# Designing a minibinder against an anti-anti-sigma factor

The binder covers a mostly helical surface of an anti-anti-sigma factor from Actinomycetes, where hydrophobic side chains lie among small polar ones, with acidic loop residues at either end. All structures and outcomes here are predictions, with no affinity measurements behind them.

Target sequence: MTAPLTLTTGHHPDGRPLLTAHGEIDLTTIAEFGAALATAVGDGRPVVVDLTGVDYLDSGAINALFTHADHLHLIVNPLLMSAMTVSGLTTLVTIEQSTTQA

Starting binder, 63 residues: DDIEKTAKELYKEMVKEGVKEAKELAKKSGKKTKEKIKRMFANLLENAEDLYKNFIKILKKKE

Co-folded model of the target and the binder:
Amino acid sequence: MTAPLTLTTGHHPDGRPLLTAHGEIDLTTIAEFGAALATAVGDGRPVVVDLTGVDYLDSGAINALFTHADHLHLIVNPLLMSAMTVSGLTTLVTIEQSTTQA
Amino acid sequence: DDIEKTAKELYKEMVKEGVKEAKELAKKSGKKTKEKIKRMFANLLENAEDLYKNFIKILKKKE
């Protein structure tokens, strides 16, 4: 069994919805991640997505992030920053890199 | 058009940069993490055409 995805919702200190993820986002968890993203964005609200606890993304996860690109601020770890660079997401979405690995 | 040509070149450079960063990170990583990096990037590169299509689609809508 792969590690499950844990998703937590809340608010960033500045009032934006905050979606926090831990684990892996792949074919087995993408439906849950995609649904949470869509709910947090709602009708176009800016959302902070904290992915610092995520240690695996596949192309499906990247495509889910593309879907909401205009509304996202991502917080990633160094591993995910490299994945964001390869996919081109770094040019479309505001991405903040954290040195903290969860 | 000119936006698509520029985007294709930018995309190729981003792939090169991302692979370089991943290799540097893998060198600092233990065996388990290095294997995960390899799996992740193999998946991303295997699906690079779909990623590029979505990248260009979103880029064109932002312009």
């Amino acid at each position: 069994m792969t590690a499950p995805l844990t998703l937590t919702t809340g608010h960033h200190p500045d009032g934006r919805p905050l979606l926090t993820a831990h684990g892996e986002i792949d074919l087995t968890t993408i439906a849950e991640f995609g649904a949470a993203l869509a709910t947090a964005v709602g009708d176009g609200r800016p959302v902070v997505v904290d992915l610092t606890g995520v240690d695996y993304l596949d192309s499906g996860a990247i495509n889910a992030l593309f879907t909401h690109a205009d509304h996202l601020h991502l917080i990633v770890n160094p591993l995910l920053m490299s994945a964001m660079t390869v996919s081109g997401l770094t040019t479309l979405v505001t991405i903040e890199q954290s040195t903290t690995q969860a | 058009d000119d936006i698509e040509k520029t985007a294709k070149e930018l995309y190729k450079e981003m792939v090169k940069e991302g692979v370089k960063e991943a290799k540097e990170l893998a060198k600092k990583s233990g065996k388990k993490t290095k294997e995960k990096i390899k799996r992740m990037f193999a998946n991303l590169l295997e699906n690079a055409e779909d990623l590029y299509k979505n990248f260009i689609k979103i880029l064109k809508k932002k312009e």

Each design adds mutations to the running best binder and is compared with it. Binder helices 1 and 2 face the target.

## The central patch and its rim

Does M40P + L51F do anything to binding? Yes, it is predicted to weaken it greatly, and no reliable complex emerges. Binder M40 normally rests against target Y56, L57, L79 and A83, and binder L51 against target S59 and I62. Proline plausibly disrupts helix 2, though the phenylalanine may share the blame.

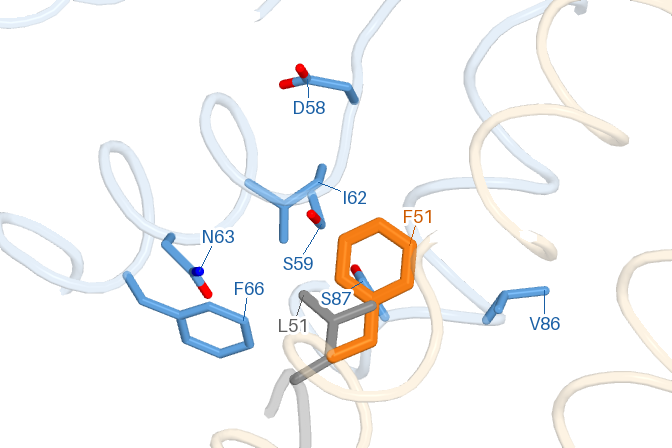
L51F near target S59, I62 and F66, with the old side chain gray, the new one orange and target residues blue. Throughout, dashed lines are the polar contacts of just the one model drawn; the text counts only contacts that most of the models share.

Is the interaction likely to be reinforced by M14F + M40W + L44F + F55Y? No, it is likely left as is. Binder F14 reaches further, to target V86 and T91, and binder Y55 hydrogen-bonds to that threonine. However, binder W40 loses target Y56 and L79, while binder F44 trades target S59 and A83 for V86. Gains and losses may cancel.

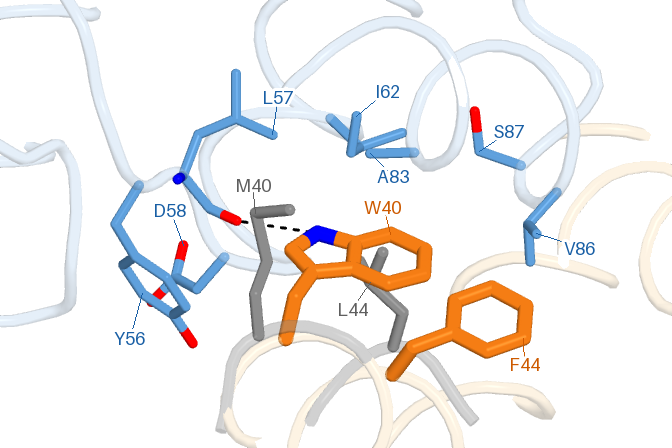
M40W and L44F near target Y56, L57, A83 and V86.

How is the thermodynamic favourability of binding affected by L25G + L59V? It is predicted to be essentially unaffected. Glycine gives up the leucine's contacts with target P78 and L79, and valine only grazes target L92, suggesting that these peripheral contacts contribute little.

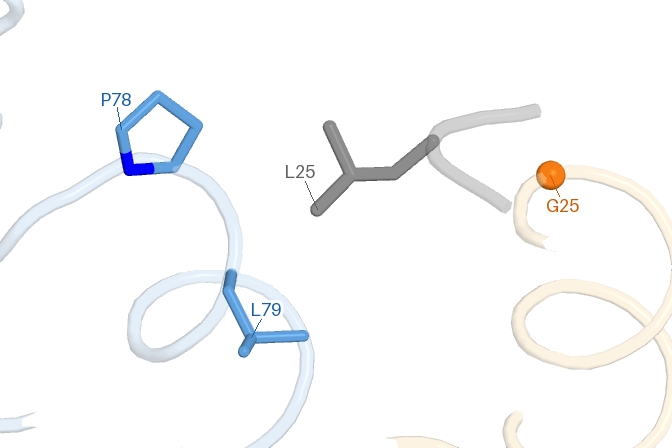
L25G near target P78 and L79.

Does R39W + I58W change binding at all? Not really, the prediction is neutral. Binder position 39 skims target Y56 either way. Binder W58 keeps target L92 and adds F66, T67, A69 and D70, but binder F55 loses target F66 and L92, so one ring may simply displace another.

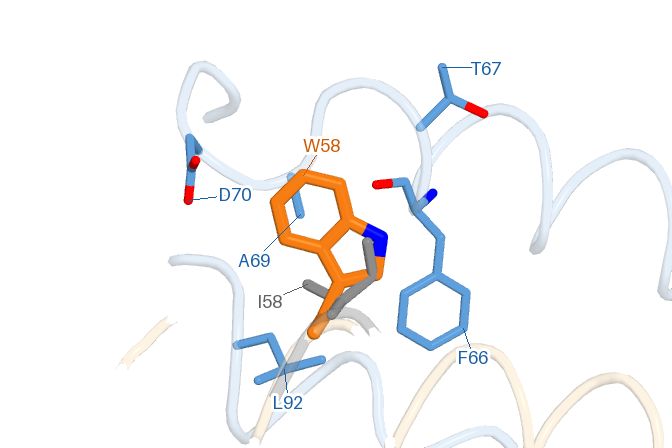
I58W near target F66, T67, A69, D70 and L92.

## Along the face of helix 2

Is M14Y + E17S + M40V + F55M likely to reinforce the interaction? No, it is likely undermined. Binder V40 retains only target Y56, binder M55 loses target L92, and neither new helix 1 residue makes firm contact. Valine seems too short to span the methionine's hydrophobic patch, though its effect is not isolated.

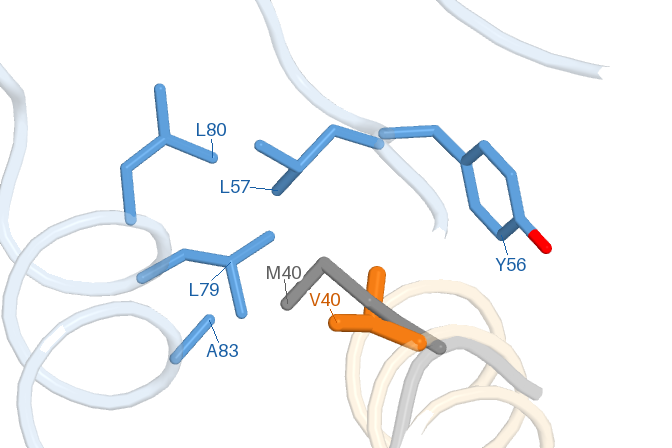
M40V near target Y56, L57, L79 and A83.

How does G18I + A22Q + N47Q + L51T affect the favourability of binding? It goes down in the prediction. Binder I18 gains target V86, binder Q47 keeps target S59, and binder Q22 finds no steady partner. Binder T51 only brushes target S59 and I62, where leucine sat snugly, so a polar group may suit this spot poorly.

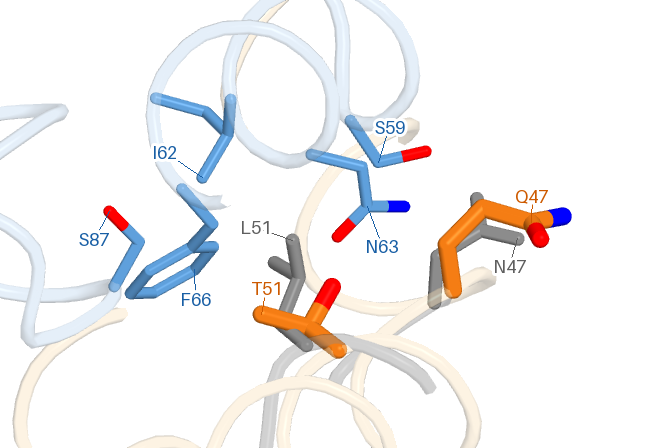
L51T and N47Q near target S59, I62 and N63.

Does V19I + K36L + L44M do anything to binding? Not really, it is modelled as neutral. Binder K36 loses its salt bridges to target E24 and D55, and binder I19 makes no lasting contact. Flexible binder M44 leaves target S59 but keeps A83 and adds I62, V86 and S87, perhaps compensating.

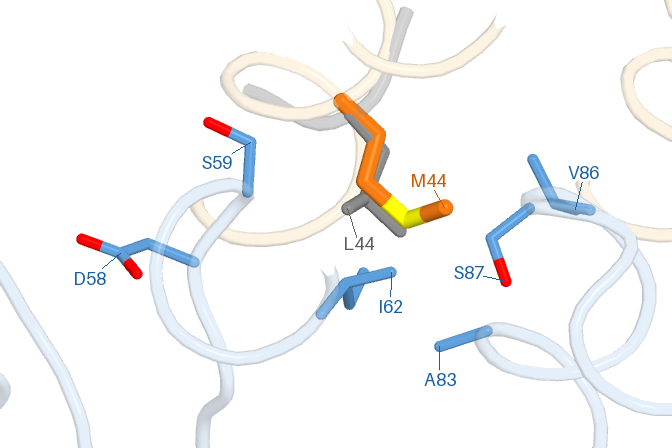
L44M near target I62, A83, V86 and S87.

Is the interaction likely to be reinforced by L51Q + F55L? No, it is likely weakened. Binder Q51 keeps target I62 but loses S59, and binder L55 keeps target L92 but loses F66 and G88. A polar amide and a missing ring could each leave this largely nonpolar stretch less well covered.

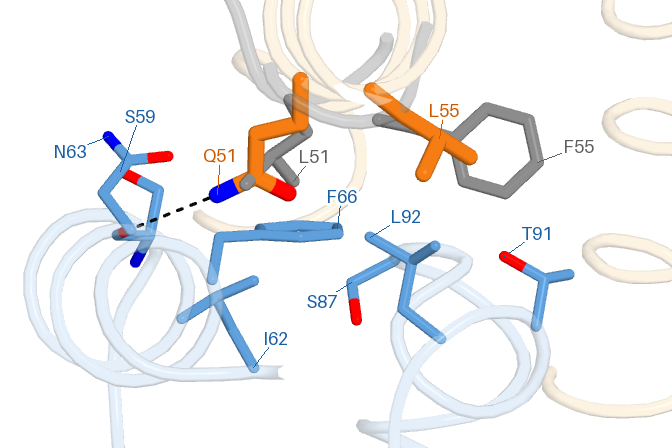
L51Q and F55L near target I62, F66 and L92.

## Helix 1 and its neighbours on helix 2

How is the favourability of binding affected by M14R + F41I? It is predicted to go up, and this design becomes the running best. Binder R14 replaces a contact at target G88 with a hydrogen bond to target T91. Isoleucine sits more loosely than phenylalanine against target S82, A83 and V86, yet binder L44, L51 and F55 gain target V86, S87 and T91, respectively. The smaller residue may let helix 2 settle, but neither mutation is tested alone.

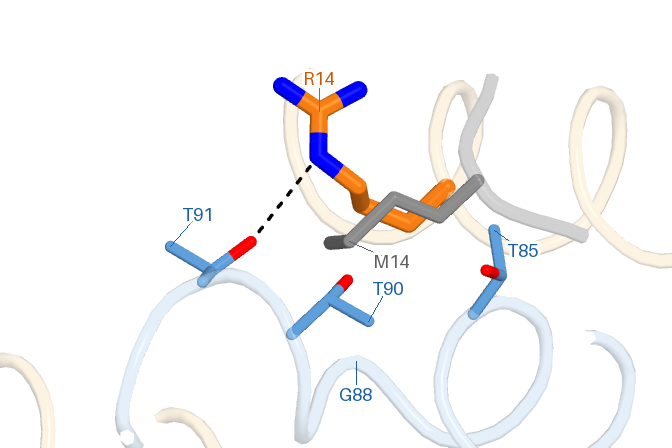
M14R near target T85, G88 and T91.

Does G18E + M40L + L45N alter binding? Yes, predicted binding weakens sharply, with no dependable placement of the binder. Binder G18 and L45 both lie beside target V86, where charged or polar replacements may be costly to bury. Leucine may also fit the central patch less well than methionine.

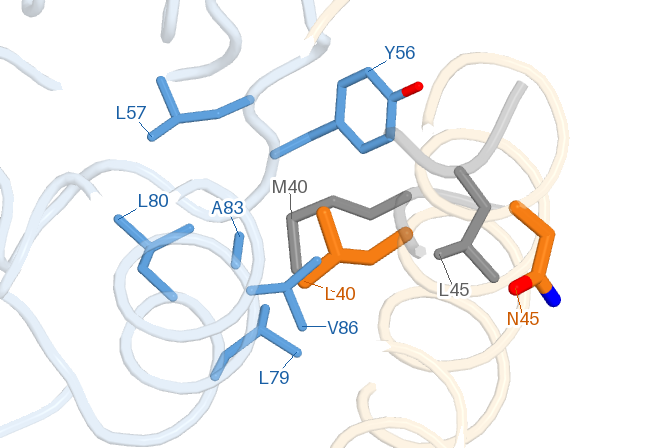
M40L and L45N near target Y56, L79, A83 and V86.

Is K61R + K62N likely to reinforce the interaction? No, it likely stays as it is. Binder R61, previously a lysine without a steady partner, forms a salt bridge with target D70. Binder N62 hydrogen-bonds to the same aspartate but gives up the lysine's hold on target L92, apparently an even trade.

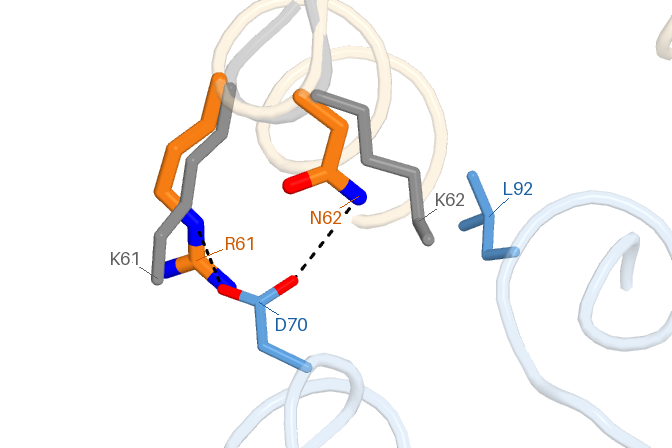
K62N and K61R near target D70 and L92.

What happens to the favourability of binding with R14K + V15A + L25N + L51Y? It is computed to fall. Binder K14 touches target T91 without arginine's hydrogen bond, and binder position 15 remains marginal. Binder N25 swaps nonpolar contacts for hydrogen bonds to target P78 and S82. Binder Y51 adds target N63 and F66, but binder D50 loses its bond to that asparagine, possibly through crowding.

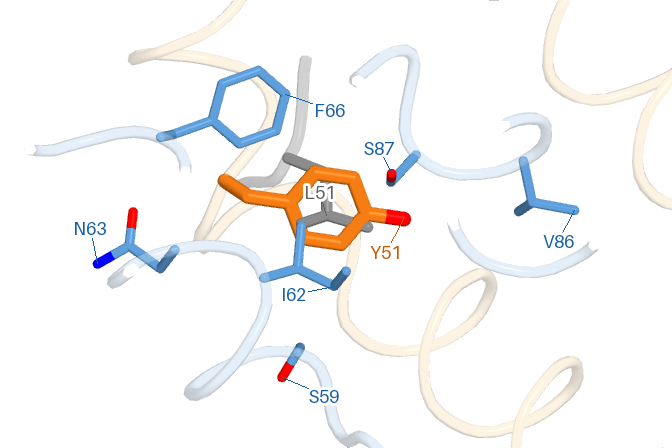
L51Y near target S59, I62, N63 and F66.

Does R14S + D50E + L51V + K61R do anything to binding? Yes, it is predicted to strengthen it, giving a new running best. Binder S14 hydrogen-bonds to the backbone of target T85 instead of to T91, and binder R61 pairs with target D70. Binder V51 keeps only target S87, and binder E50 loses the aspartate's bond to target N63. These mixed changes do not explain the gain.

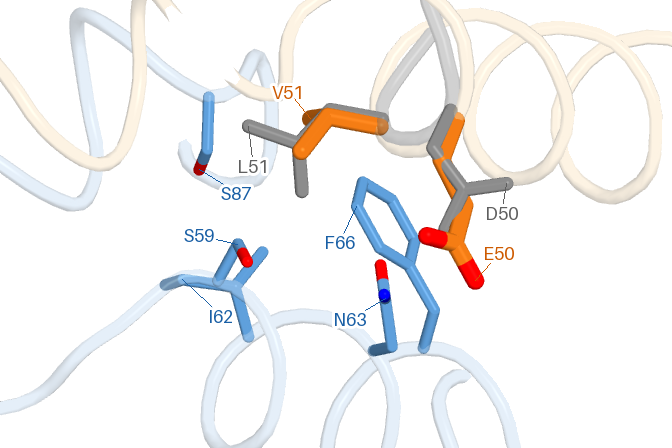
L51V and D50E near target I62, N63 and S87.

## The C-terminal end of helix 2

Is the interaction likely to be reinforced by F55Y + L59V + K62N? No, it is likely unchanged. Binder Y55 preserves the ring's contacts and again hydrogen-bonds to target T91, while binder V59 still reaches target L92. Binder N62 loses that leucine and reduces a salt bridge with target D70 to a hydrogen bond.

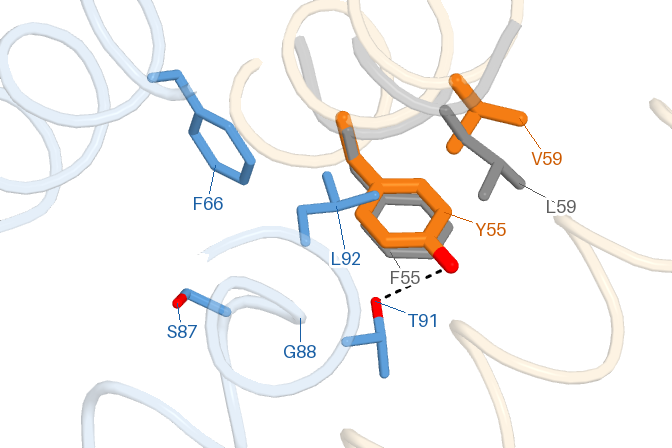
F55Y and L59V near target F66, G88, T91 and L92.

How does N43V + I58F affect the favourability of binding? The prediction is that it drops. Binder V43 still touches target D58, but its side chain cannot make asparagine's hydrogen bond to the target S59 backbone. Binder F58 shifts from target A69 and L92 to F66 and T67. Either loss could matter.

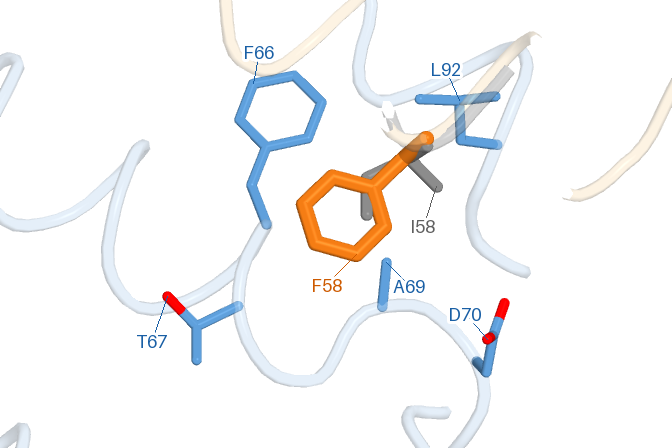
I58F near target F66, T67, A69 and L92.

Does I58V + L59V + K62R change binding? Yes, modelled binding strengthens, and this becomes the running best. The valines keep their predecessors' partners, target A69 and L92, and arginine repeats lysine's interactions with target D70 and L92. Since the partners are unchanged, a subtler improvement in fit is only a guess.

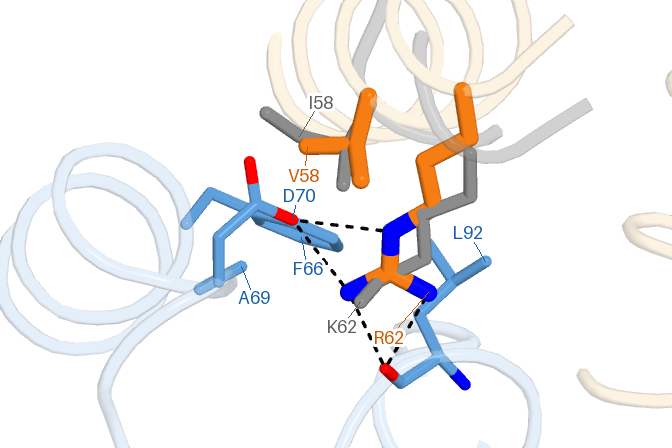
I58V and K62R near target A69, D70 and L92.

Is L10Y + E17Y + V58A + R61V likely to reinforce the interaction? No, it is likely undermined. Binder Y10 loses target T91, although binder Y17 keeps target T85. Binder A58 loses target A69 and scarcely reaches L92, and binder V61 forfeits the salt bridge to target D70. Alanine may be too small here, but several losses coincide.

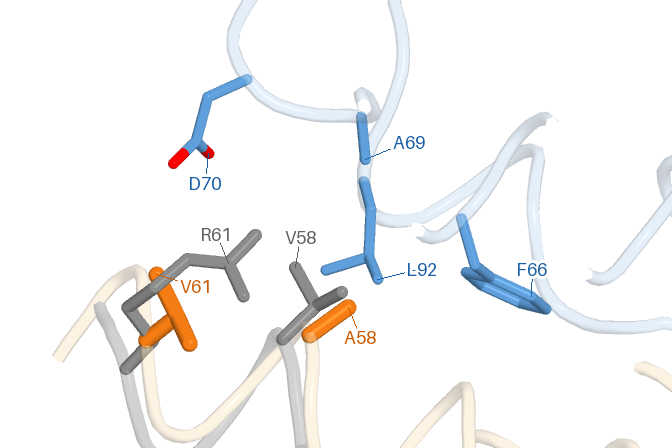
V58A and R61V near target A69, D70 and L92.

## What this surface wants

The best design overall carries M14S + F41I + D50E + L51V + I58V + L59V + K61R + K62R. It has a confidently modelled interface and is predicted to bind far better than the start.

Final binder: DDIEKTAKELYKESVKEGVKEAKELAKKSGKKTKEKIKRMIANLLENAEEVYKNFIKVVKRRE

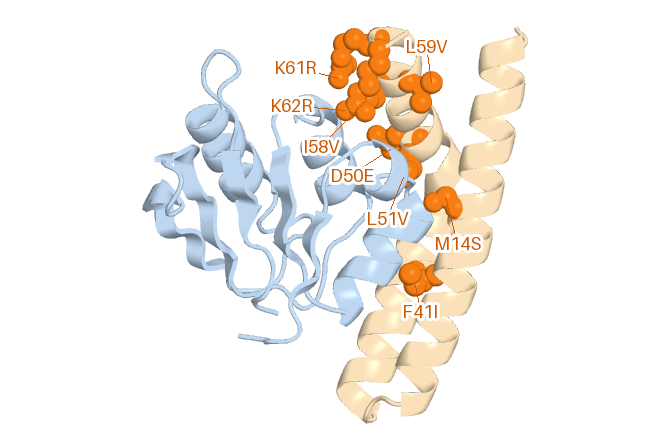
The final complex, with the target pale blue, the binder pale orange and side chains that differ from the start as orange spheres.

The predictions favor a hydrophobic centre: a long, flexible methionine at binder position 40 across target Y56, L57, L79 and A83, with aliphatic residues at binder 41 and 44 by target V86. They favor an aromatic ring at binder 55 against target F66, G88 and L92, and compact valines at binder 51, 58 and 59.

Around this centre, they favor hydrogen bonds from binder S14 to target T85, binder N43 to target S59, and binder E50 and N54 to target N63. Arginines at binder 61 and 62 complement target D70.

Because mutations always come in groups, the cautions are tentative. The predictions argue against proline or shorter branched residues at binder 40, polar or aromatic residues at 51, removing the ring at 55, alanine at 58, and polar replacements at 18 and 45. Extra bulk that touches more of the target does not reliably improve predicted binding.